The target is transcription and mRNA export factor ENY2 from Strongyloididae.

Target sequence: MNQLNFKTQEQIKEEYINSGEAEKIKKEVCERLEETGYNDRIRKVCLEYIQKKGINNVSLTELFEDVGKDKRSAIDQNIQNEITKKIREFVENNISQTY

Starting nanobody, numbered sequentially along the chain: QVQLVESGGGSVQAGGSLRLSCVASGDIYSILYMGWFRQAPGKEREGVAALSVNKGKTYYADSVKGRFTVSLDNAKNTVYLQMNSLKPEDTALYYCAANVFVTGPRRSTSIKIYWGQGTQVTVSA

Structure prediction before any mutation:
């Protein structure tokens, strides 16, 4: 006899990771970012911050914080929307209970 | 972020009918599933019926199949539970529930369940 219930967030998270969907989405996101020139843009922003502060005056942590605040480090909204849609679709298809 | 308000409970004799309503408000576009759960005194809460908001597929506990119907009125953001051929064993506190996909700050995502306060259904022999 199947019990009707909503899966918890932890159950869905385990399925997301164990099914391989998390890795699939990560790969697709990385490919989209490279295709749109995001990696080159971030590299340029990093170099500007290093040149501004001088290589001997910047830590990796400070660099990540400063670059992360820069407008040019934002992921394109259409890519963000697509990622959210894929995750929502996975959740929608897998949150249903014992059927 | 989602508020659920149930109504329509009451007392009825065996064989009678009741229609429960649950009005959803707040972040209603994040709702994936809506459903009805019930808890009788001394028993664990159990699922009764559920509906996928976007796909329209319905799900029922075996104990209520053929007697209960869950439906959704998108225009009113209201889920209904039509309960026919009621039995004394259907006596319980009925809860509306919504399963919600939430996107928070810093790209956080979570899956939450929101509950109504419950509405009492009493079926006398």
């Amino acid at each position: 006899m199947n019990q009707l219930n909503f899966k918890t967030q932890e159950q869905i998270k385990e399925e997301y990771i164990n099914s391989g969907e998390a890795e699939k989405i990560k790969k697709e996101v990385c490919e989209r970012l490279e295709e749109t020139g995001y990696n080159d843009r971030i590299r340029k922003v990093c170099l500007e911050y290093i040149q501004k502060k001088g290589i001997n005056n910047v830590s990796l942590t400070e660099l990540f914080e400063d670059v992360g605040k820069d407008k040019r480090s934002a992921i394109d909204q259409n890519i963000q929307n697509e990622i959210t849609k894929k995750i929502r679709e996975f959740v929608e298809n897998n949150i249903s209970q014992t059927y | 972020q989602v508020q659920l308000v149930e109504s329509g409970g009451g007392s009825v004799q065996a064989g009678g009918s009741l229609r429960l309503s649950c009005v959803a408000s707040g972040d209603i576009y994040s709702i994936l599933y809506m459903g009805w759960f019930r808890q009788a005194p001394g028993k664990e809460r159990e699922g009764v019926a559920a509906l996928s908001v976007n796909k329209g597929k319905t799900y029922y506990a075996d104990s209520v199949k053929g007697r209960f119907t869950v439906s959704l009125d998108n225009a009113k953001n209201t889920v209904y539970l039509q309960m026919n051929s009621l039995k004394p064993e259907d006596t319980a506190l009925y809860y509306c529930a919504a399963n919600v996909f939430v996107t928070g700050p810093r790209r956080s995502t979570s899956i939450k369940i929101y509950w109504g306060q419950g509405t009492q259904v009493t079926v006398s022999a």

All structures and binding outcomes described here are computed predictions, and none has been measured in an experiment.

## Candidate 1: Ile113Arg

Ile113Arg puts a charge into CDR3 of the starting nanobody, whose position on the target is uncertain. Taken alone, this variant may well bind less tightly than the start, according to the prediction. Its placement is still unresolved, so no contact explains the loss, and the change is dropped.

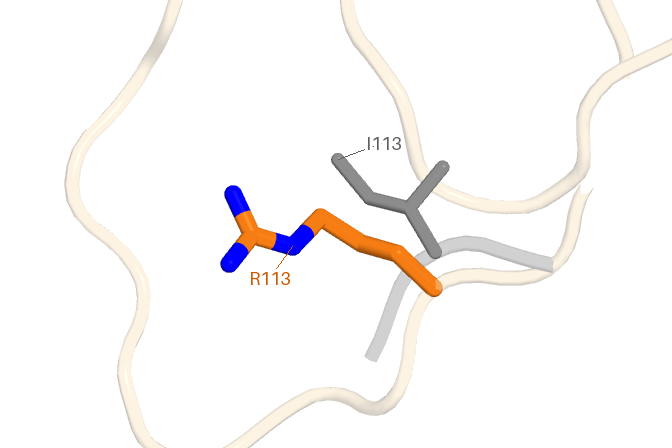
Ile113Arg with the old binder laid onto the new pose, the old side chain gray and the new orange; target residues, blue in these close-ups, are too distant to appear. The close-ups each come from a single predicted structure, whose polar contacts are dashed; the description keeps to bonds found in a majority of the models.

## Candidate 2: Thr109Phe

Thr109Phe replaces a small polar CDR3 residue that has no assignable contacts. Compared with the start, its predicted binding is far better, and it becomes the best design so far. The ring lies against the target's helical residues Ile12, Lys13, Tyr16, Ile87 and Val91, while the backbone hydrogen-bonds to Lys13. Covering this largely hydrophobic patch probably anchors the loop in a way threonine cannot.

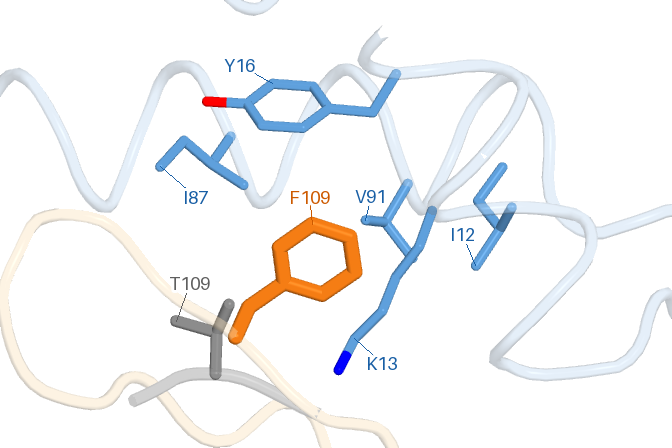
Thr109Phe with target Ile12, Lys13, Tyr16, Ile87 and Val91.

## Candidate 3: Ser30Asp + Asn99Tyr + Phe109Asp + Ile111His

Ser30 in CDR1 grazes target Arg88. In CDR3, Asn99 brushes target Phe6 and Ile95, Phe109 covers its patch, and Ile111 meets target Val91 and Gln9. The predicted result of changing all four is a large loss, and the set is rejected. No reliable pose remains. Aspartate on the hydrophobic patch is a plausible cause, but its effect is not isolated.

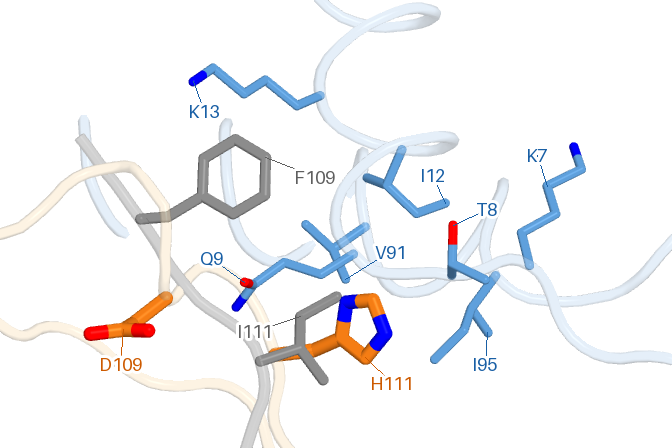
Ile111His and Phe109Asp with target residues including Gln9, Ile12, Lys13 and Val91.

## Candidate 4: Leu32Glu

Leu32 in CDR1 rests against target Arg88 and Glu92. With Leu32Glu, the binder is predicted to bind far less tightly, so leucine stays. The complex loses its defined arrangement. Although glutamate could pair with Arg88, repulsion from Glu92 and the cost of burying a charge probably dominate.

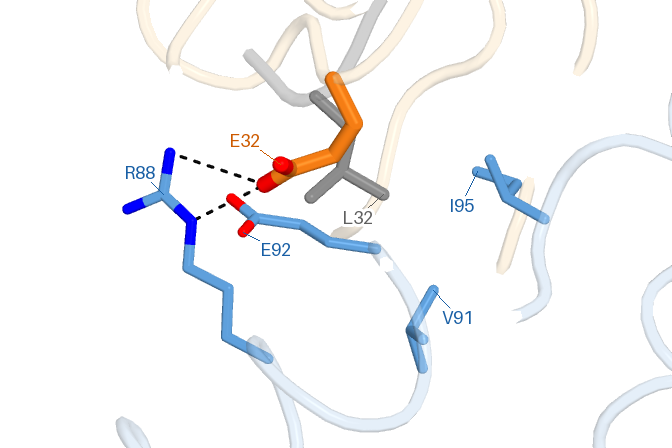
Leu32Glu with target Arg88, Val91, Glu92 and Ile95.

## Candidate 5: Ile111Val

Ile111 in CDR3 touches target Val91 and makes a backbone hydrogen bond to target Gln9. Taken alone, Ile111Val is expected to bind about as tightly as the best design so far, and is not adopted. Valine keeps the bond and contacts target Ile95 instead. Binder Leu32 now reaches Val91, and binder Tyr33 settles against target Glu92 and Ser96, perhaps offsetting the lost carbon.

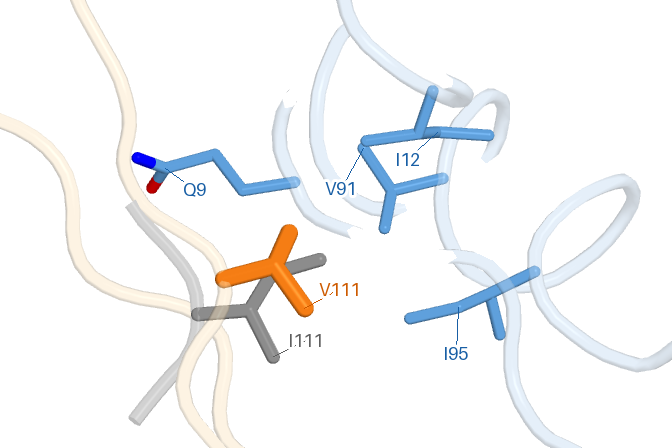
Ile111Val with target Gln9, Ile12, Val91 and Ile95.

## Candidate 6: Tyr29Asp

Tyr29 in CDR1 hydrogen-bonds to target Arg88 through its backbone. Set against the best design so far, Tyr29Asp has roughly equivalent computed binding, and tyrosine stays. Aspartate preserves the bond but forms no salt bridge with the arginine, suggesting that the side chain contributes little.

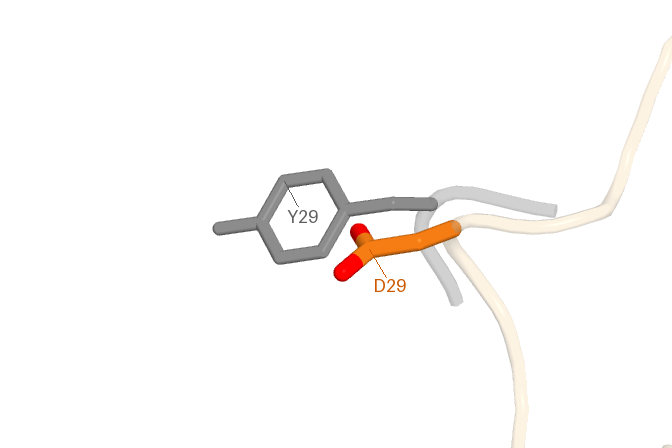
Tyr29Asp, with no target residue close enough to be drawn.

## Candidate 7: Tyr29Lys

Tyr29Lys places the opposite charge at the same backbone contact. The modelled result is near parity with the best design so far, which remains unchanged. The bond to target Arg88 persists. Aromatic, acidic and basic residues all serve here, as is reasonable when the main chain makes the contact.

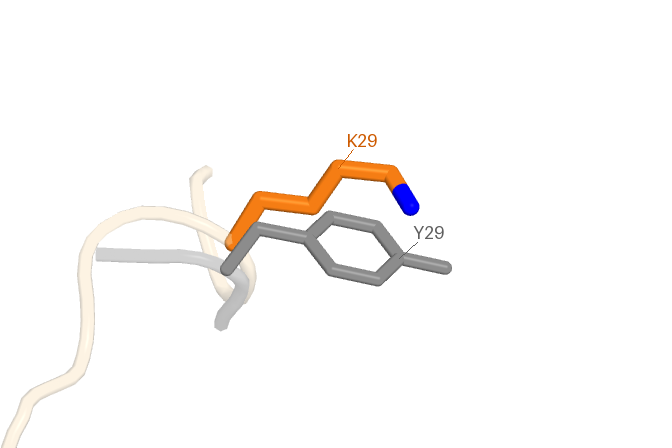
Tyr29Lys, with no target residue near enough to appear.

## Candidate 8: Tyr33His

Tyr33 in CDR1 lies against target Phe6 and Ile95 and hydrogen-bonds to the backbone of target Glu92. With Tyr33His, the binder is predicted to bind more tightly, and the change is carried forward.

Histidine preserves those interactions and adds packing and a hydrogen bond with target Ser96. Binder Leu32 gains contact with target Val91. In the framework, Phe37 meets target Phe6 and Gly47 pairs backbone to backbone with target Leu4. The smaller polar ring may let the nanobody settle closer to the target's N-terminal strand.

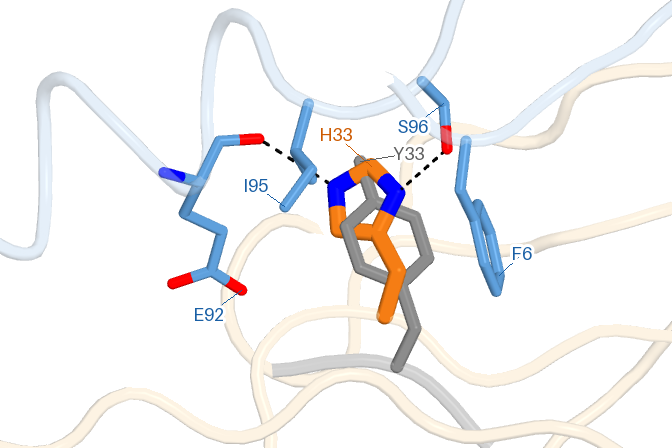
Tyr33His with target Phe6, Glu92, Ile95 and Ser96.

## Candidate 9: Asn99Ala

Asn99 in CDR3 now sits against target Phe6 and Ile95. Taken alone, Asn99Ala may well match the best design so far in predicted binding, and it is not adopted at this step. Alanine keeps both contacts, so the amide seems dispensable. Binder Ser52, Ile111 and Ile113 gain packing, while binder Ile31 loses its backbone bond to target Arg88.

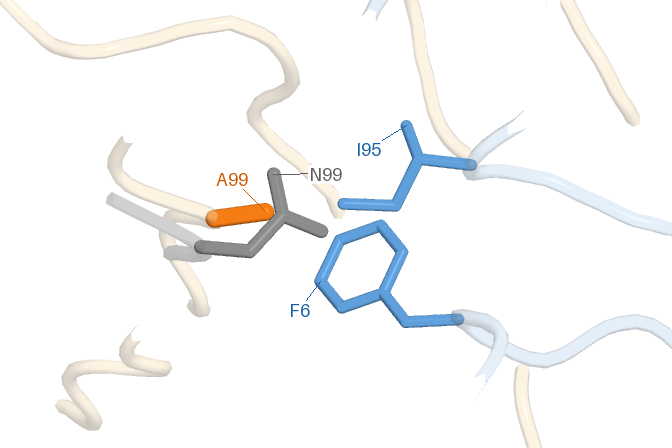
Asn99Ala with target Phe6 and Ile95.

## Candidate 10: Phe101Ser

Phe101 in CDR3 covers Ile87, Arg88 and Val91 on a target helix. Compared with the best design so far, Phe101Ser has far worse predicted binding and is discarded. The binder can no longer be placed reliably. Serine is probably too small and polar to cover this surface.

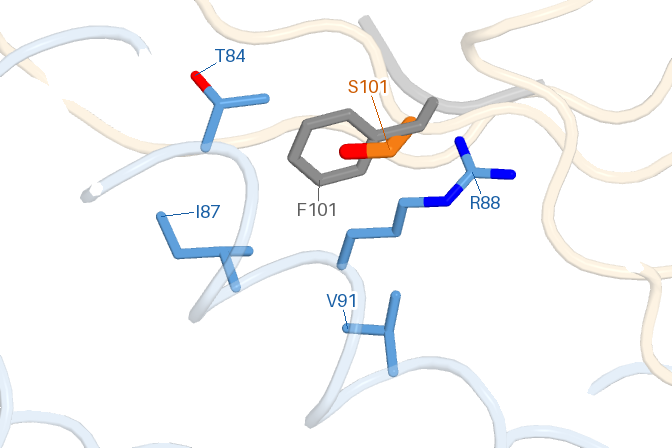
Phe101Ser with target Thr84, Ile87, Arg88 and Val91.

## Candidate 11: Leu32Tyr + Asn54Ser + Asn99Tyr + Phe101Trp

Binder Leu32 and Phe101 share target Arg88 and Val91, Asn54 in CDR2 hydrogen-bonds to target Glu92, and Asn99 touches target Phe6 and Ile95. The computed result of replacing them is a large loss, and nothing is kept. No dependable pose emerges. Three larger side chains may crowd the interface, though none can be blamed individually.

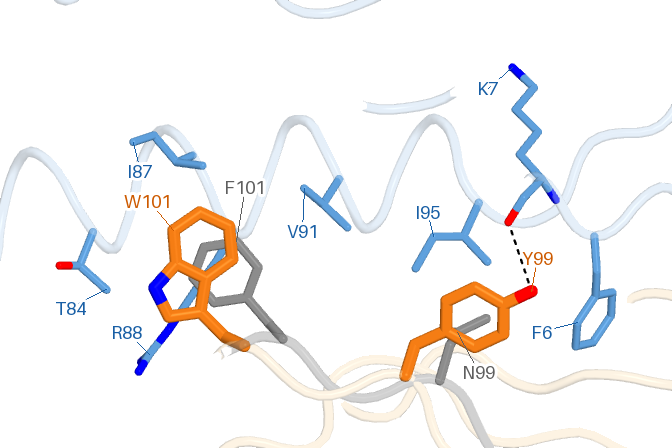
Phe101Trp and Asn99Tyr with target residues including Phe6, Ile87, Arg88, Val91 and Ile95.

## Candidate 12: Lys57Arg

Lys57 in CDR2 has no lasting contact with the target. With Lys57Arg, the modelled binder appears to bind about as tightly as before, and lysine stays. Arginine only brushes target Asn93, so this position seems too peripheral for a conservative change to matter.

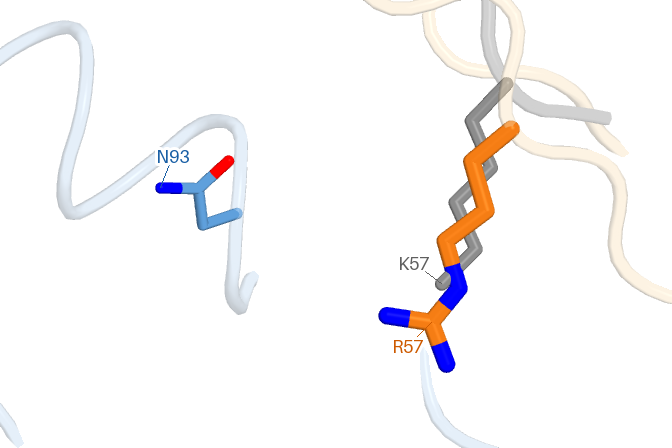
Lys57Arg with target Asn93.

## Candidate 13: Phe101Leu + Arg107Tyr + Phe109Trp + Ser110Arg

All four changes fall in CDR3, where both phenylalanines contact target Ile87 and Val91, Arg107 meets target Ile83, and Ser110 skims target Gln9. This variant is expected to bind far less tightly than the best design so far, and is rejected.

Trp109 occupies the same patch, Tyr107 extends to target Val29 and Ile75, and Arg110 stays marginal. Leu101, however, loses Val91, and hydrogen bonds disappear from binder His33 to target Ser96 and from binder Ser52 and Asn54 to target Glu92. Reshaping CDR3 may disturb the seating of the other loops.

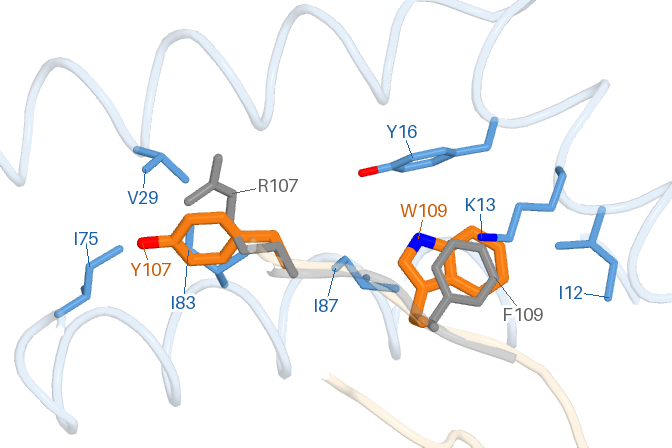
Phe109Trp and Arg107Tyr with target residues including Tyr16, Val29, Ile75, Ile83 and Ile87.

## Candidate 14: Leu32Tyr + Asn54Gln + Tyr59Thr + Arg107Met

Leu32 touches target Arg88, Val91 and Glu92, and Asn54 bonds to Glu92. Tyr59 in CDR2 lies on target Leu4 and Ser96, and Arg107 on target Ile83. Weighed against the best design so far, the variant has worse predicted binding and is set aside.

Met107 adds target Val29, Ile75 and Gln80. But Tyr32 loses Arg88, Gln54 lacks the side-chain bond to Glu92, and both Thr59 and binder His33 lose Ser96. These losses may outweigh the wider CDR3 contact.

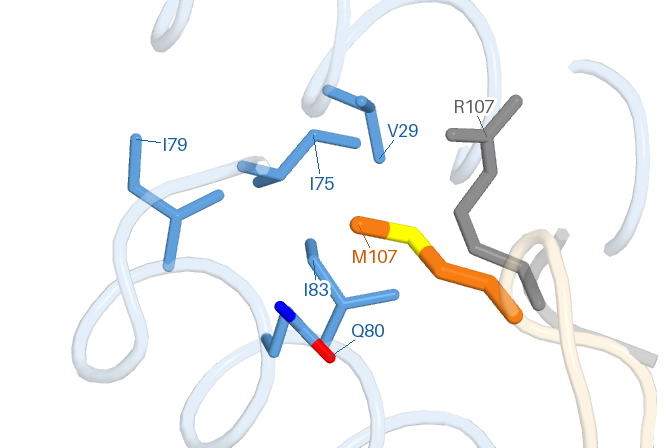
Arg107Met with target Val29, Ile75, Ile79, Gln80 and Ile83.

## Candidate 15: Phe101Gln

Phe101Gln exchanges the ring over target Ile87, Arg88 and Val91 for a flexible amide. The predicted result is a large loss, so phenylalanine stays. Glutamine hydrogen-bonds to Arg88 but gives up the packing, and binder Thr103 and Arg107 lose target Thr84 and Ile83, respectively. As with serine, a polar group seems a poor substitute for a broad nonpolar face.

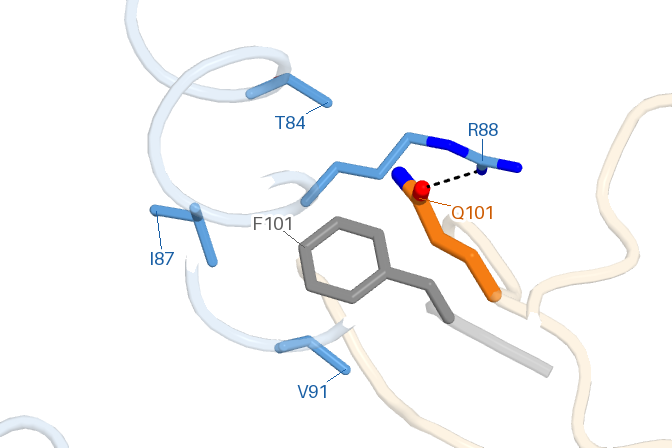
Phe101Gln with target Thr84, Ile87, Arg88 and Val91.

## Candidate 16: Ile111Val

Ile111Val returns, now alongside His33, where Ile111 touches target Val91 and Ile95 and bonds to target Gln9. With valine, the binder is predicted to hold about as tightly, and isoleucine stays. The backbone bond survives, and valine rests against target Gln9, Ile12 and Ile95. Either branched hydrophobic residue apparently fits.

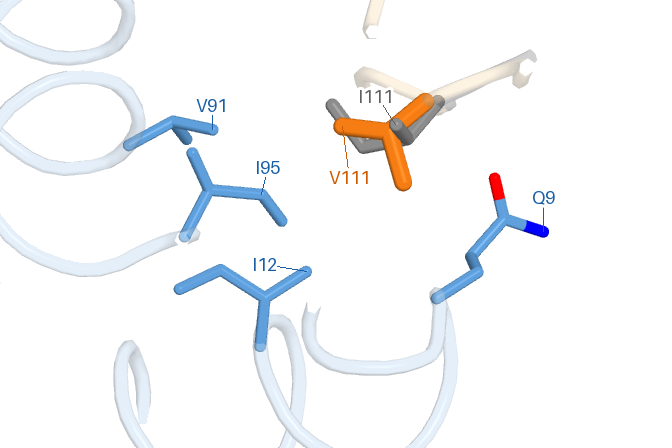
Ile111Val beside target Gln9, Ile12, Val91 and Ile95.

## Candidate 17: Asn54Ile + Lys55Arg + Tyr59Arg + Phe101Tyr

In CDR2, Asn54 and Lys55 contact target Glu92, and Tyr59 contacts target Leu4 and Ser96. Phe101 covers the helix around target Ile87. With all four replaced, the variant may well bind far less tightly, by prediction, and is dropped. Its placement becomes uncertain. Isoleucine cannot make a side-chain hydrogen bond, and tyrosine brings a hydroxyl to a nonpolar contact, but the causes cannot be separated.

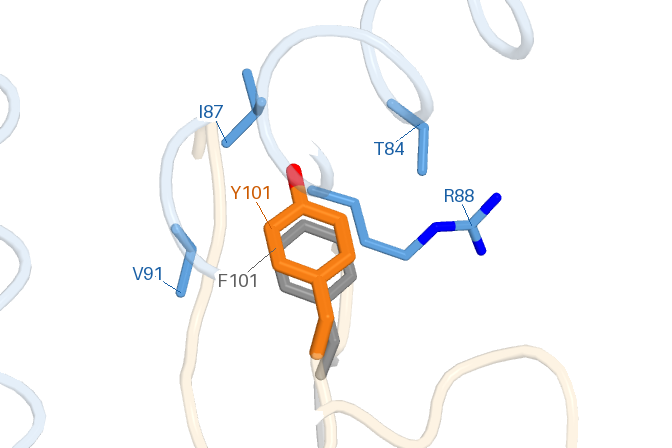
Phe101Tyr with target Thr84, Ile87, Arg88 and Val91.

## Candidate 18: Leu32Val + Asn54Ser + Asn99Ala + Thr103Ile

Leu32 meets target Arg88, Val91 and Glu92, and Asn54 bonds to Glu92. In CDR3, Asn99 touches target Phe6 and Ile95, and Thr103 touches target Thr84. Compared with the best design so far, the variant has better computed binding, and all four changes are kept.

Val32 retains Arg88 and Glu92, Ser54 bonds to Glu92 through backbone and side chain, Ala99 keeps Phe6, and Ile103 keeps Thr84. Binder Ser52, Ile111 and Ile113 gain packing with target Glu92, Ile12 and Phe6, respectively. Three smaller residues may allow a closer fit. Yet Asn99Ala alone brings those same gains without improvement, so the contacts do not fully explain the result.

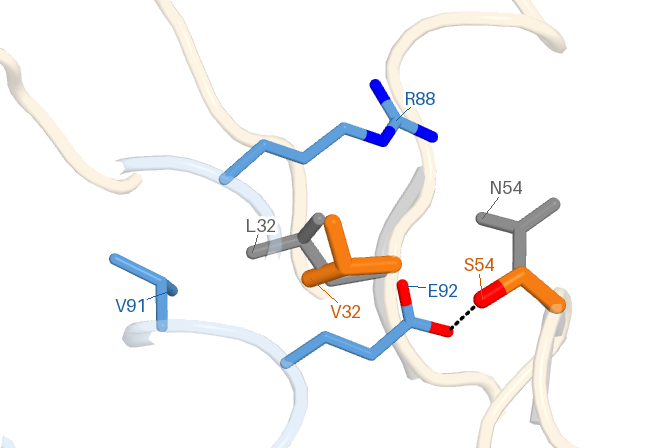
Leu32Val and Asn54Ser with target Arg88, Val91 and Glu92.

## Candidate 19: Tyr29Lys + Ser30Asp + Val32Phe + Gly35Glu

In CDR1, Tyr29 bonds to target Arg88 through its backbone, Ser30 grazes that arginine, Val32 touches it and target Glu92, and Gly35 skims target Phe6. The predicted result of the four changes is a large loss, and they are rejected.

Lys29 and Asp30 make no stable contact. Phe32 lies on target Val91, Glu92 and Ile95, Glu35 meets Phe6, and binder His33 loses its hydrogen bonds to target Glu92 and Ser96. Added bulk and charge around the histidine may displace it.

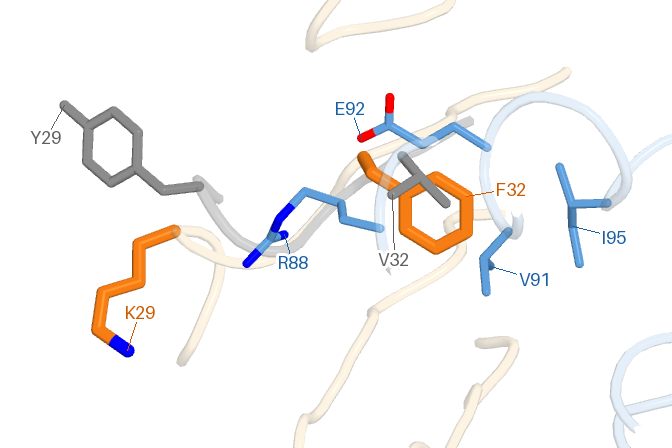
Val32Phe and Tyr29Lys with target Arg88, Val91, Glu92 and Ile95.

## What the predictions favor

The best design overall is candidate 18, which carries Leu32Val + Tyr33His + Asn54Ser + Asn99Ala + Thr103Ile + Thr109Phe. It is predicted to bind far better than the start, with moderate confidence in the interface.

Final sequence: QVQLVESGGGSVQAGGSLRLSCVASGDIYSIVHMGWFRQAPGKEREGVAALSVSKGKTYYADSVKGRFTVSLDNAKNTVYLQMNSLKPEDTALYYCAAAVFVIGPRRSFSIKIYWGQGTQVTVSA

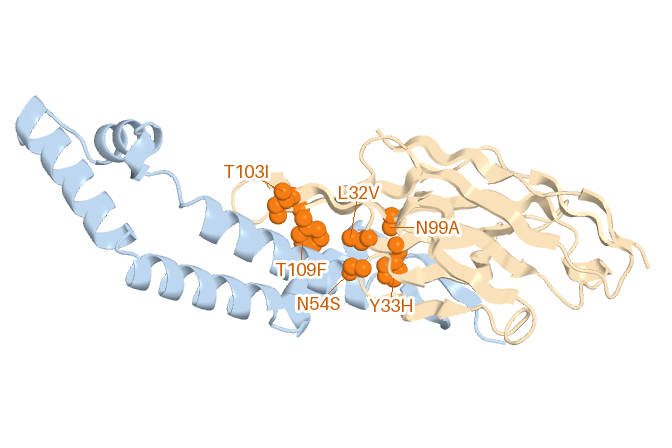
The final complex, with the target pale blue, the binder pale orange and the side chains that differ from the start as orange spheres.

The predictions favor two phenylalanines in CDR3: Phe109 on the patch formed by target Ile12, Lys13, Tyr16, Ile87 and Val91, and Phe101 over target Ile87, Arg88 and Val91. Isoleucine or valine suits binder position 111.

Beside this hydrophobic region, they favor compact hydrogen-bonding residues. Binder His33 links target Ser96 with the backbone of target Glu92, while binder Ser52, Val53 and Ser54 also bond to Glu92, and binder Lys55 forms a salt bridge with target Glu89. Framework Phe37, Gly47 and Asp62 hold the target's N-terminal segment, though they are never varied. Binder Val32, Ser54, Ala99 and Ile103 are favored as a group, and positions 29 and 57 tolerate the single changes tried.

The clearest things to avoid are a polar residue in place of Phe101 and glutamate at binder position 32. Combinations that enlarge position 32 or 99 also fare poorly. Extra contacts at position 107 bring no net predicted benefit in designs that lose hydrogen bonds to target Glu92 and Ser96.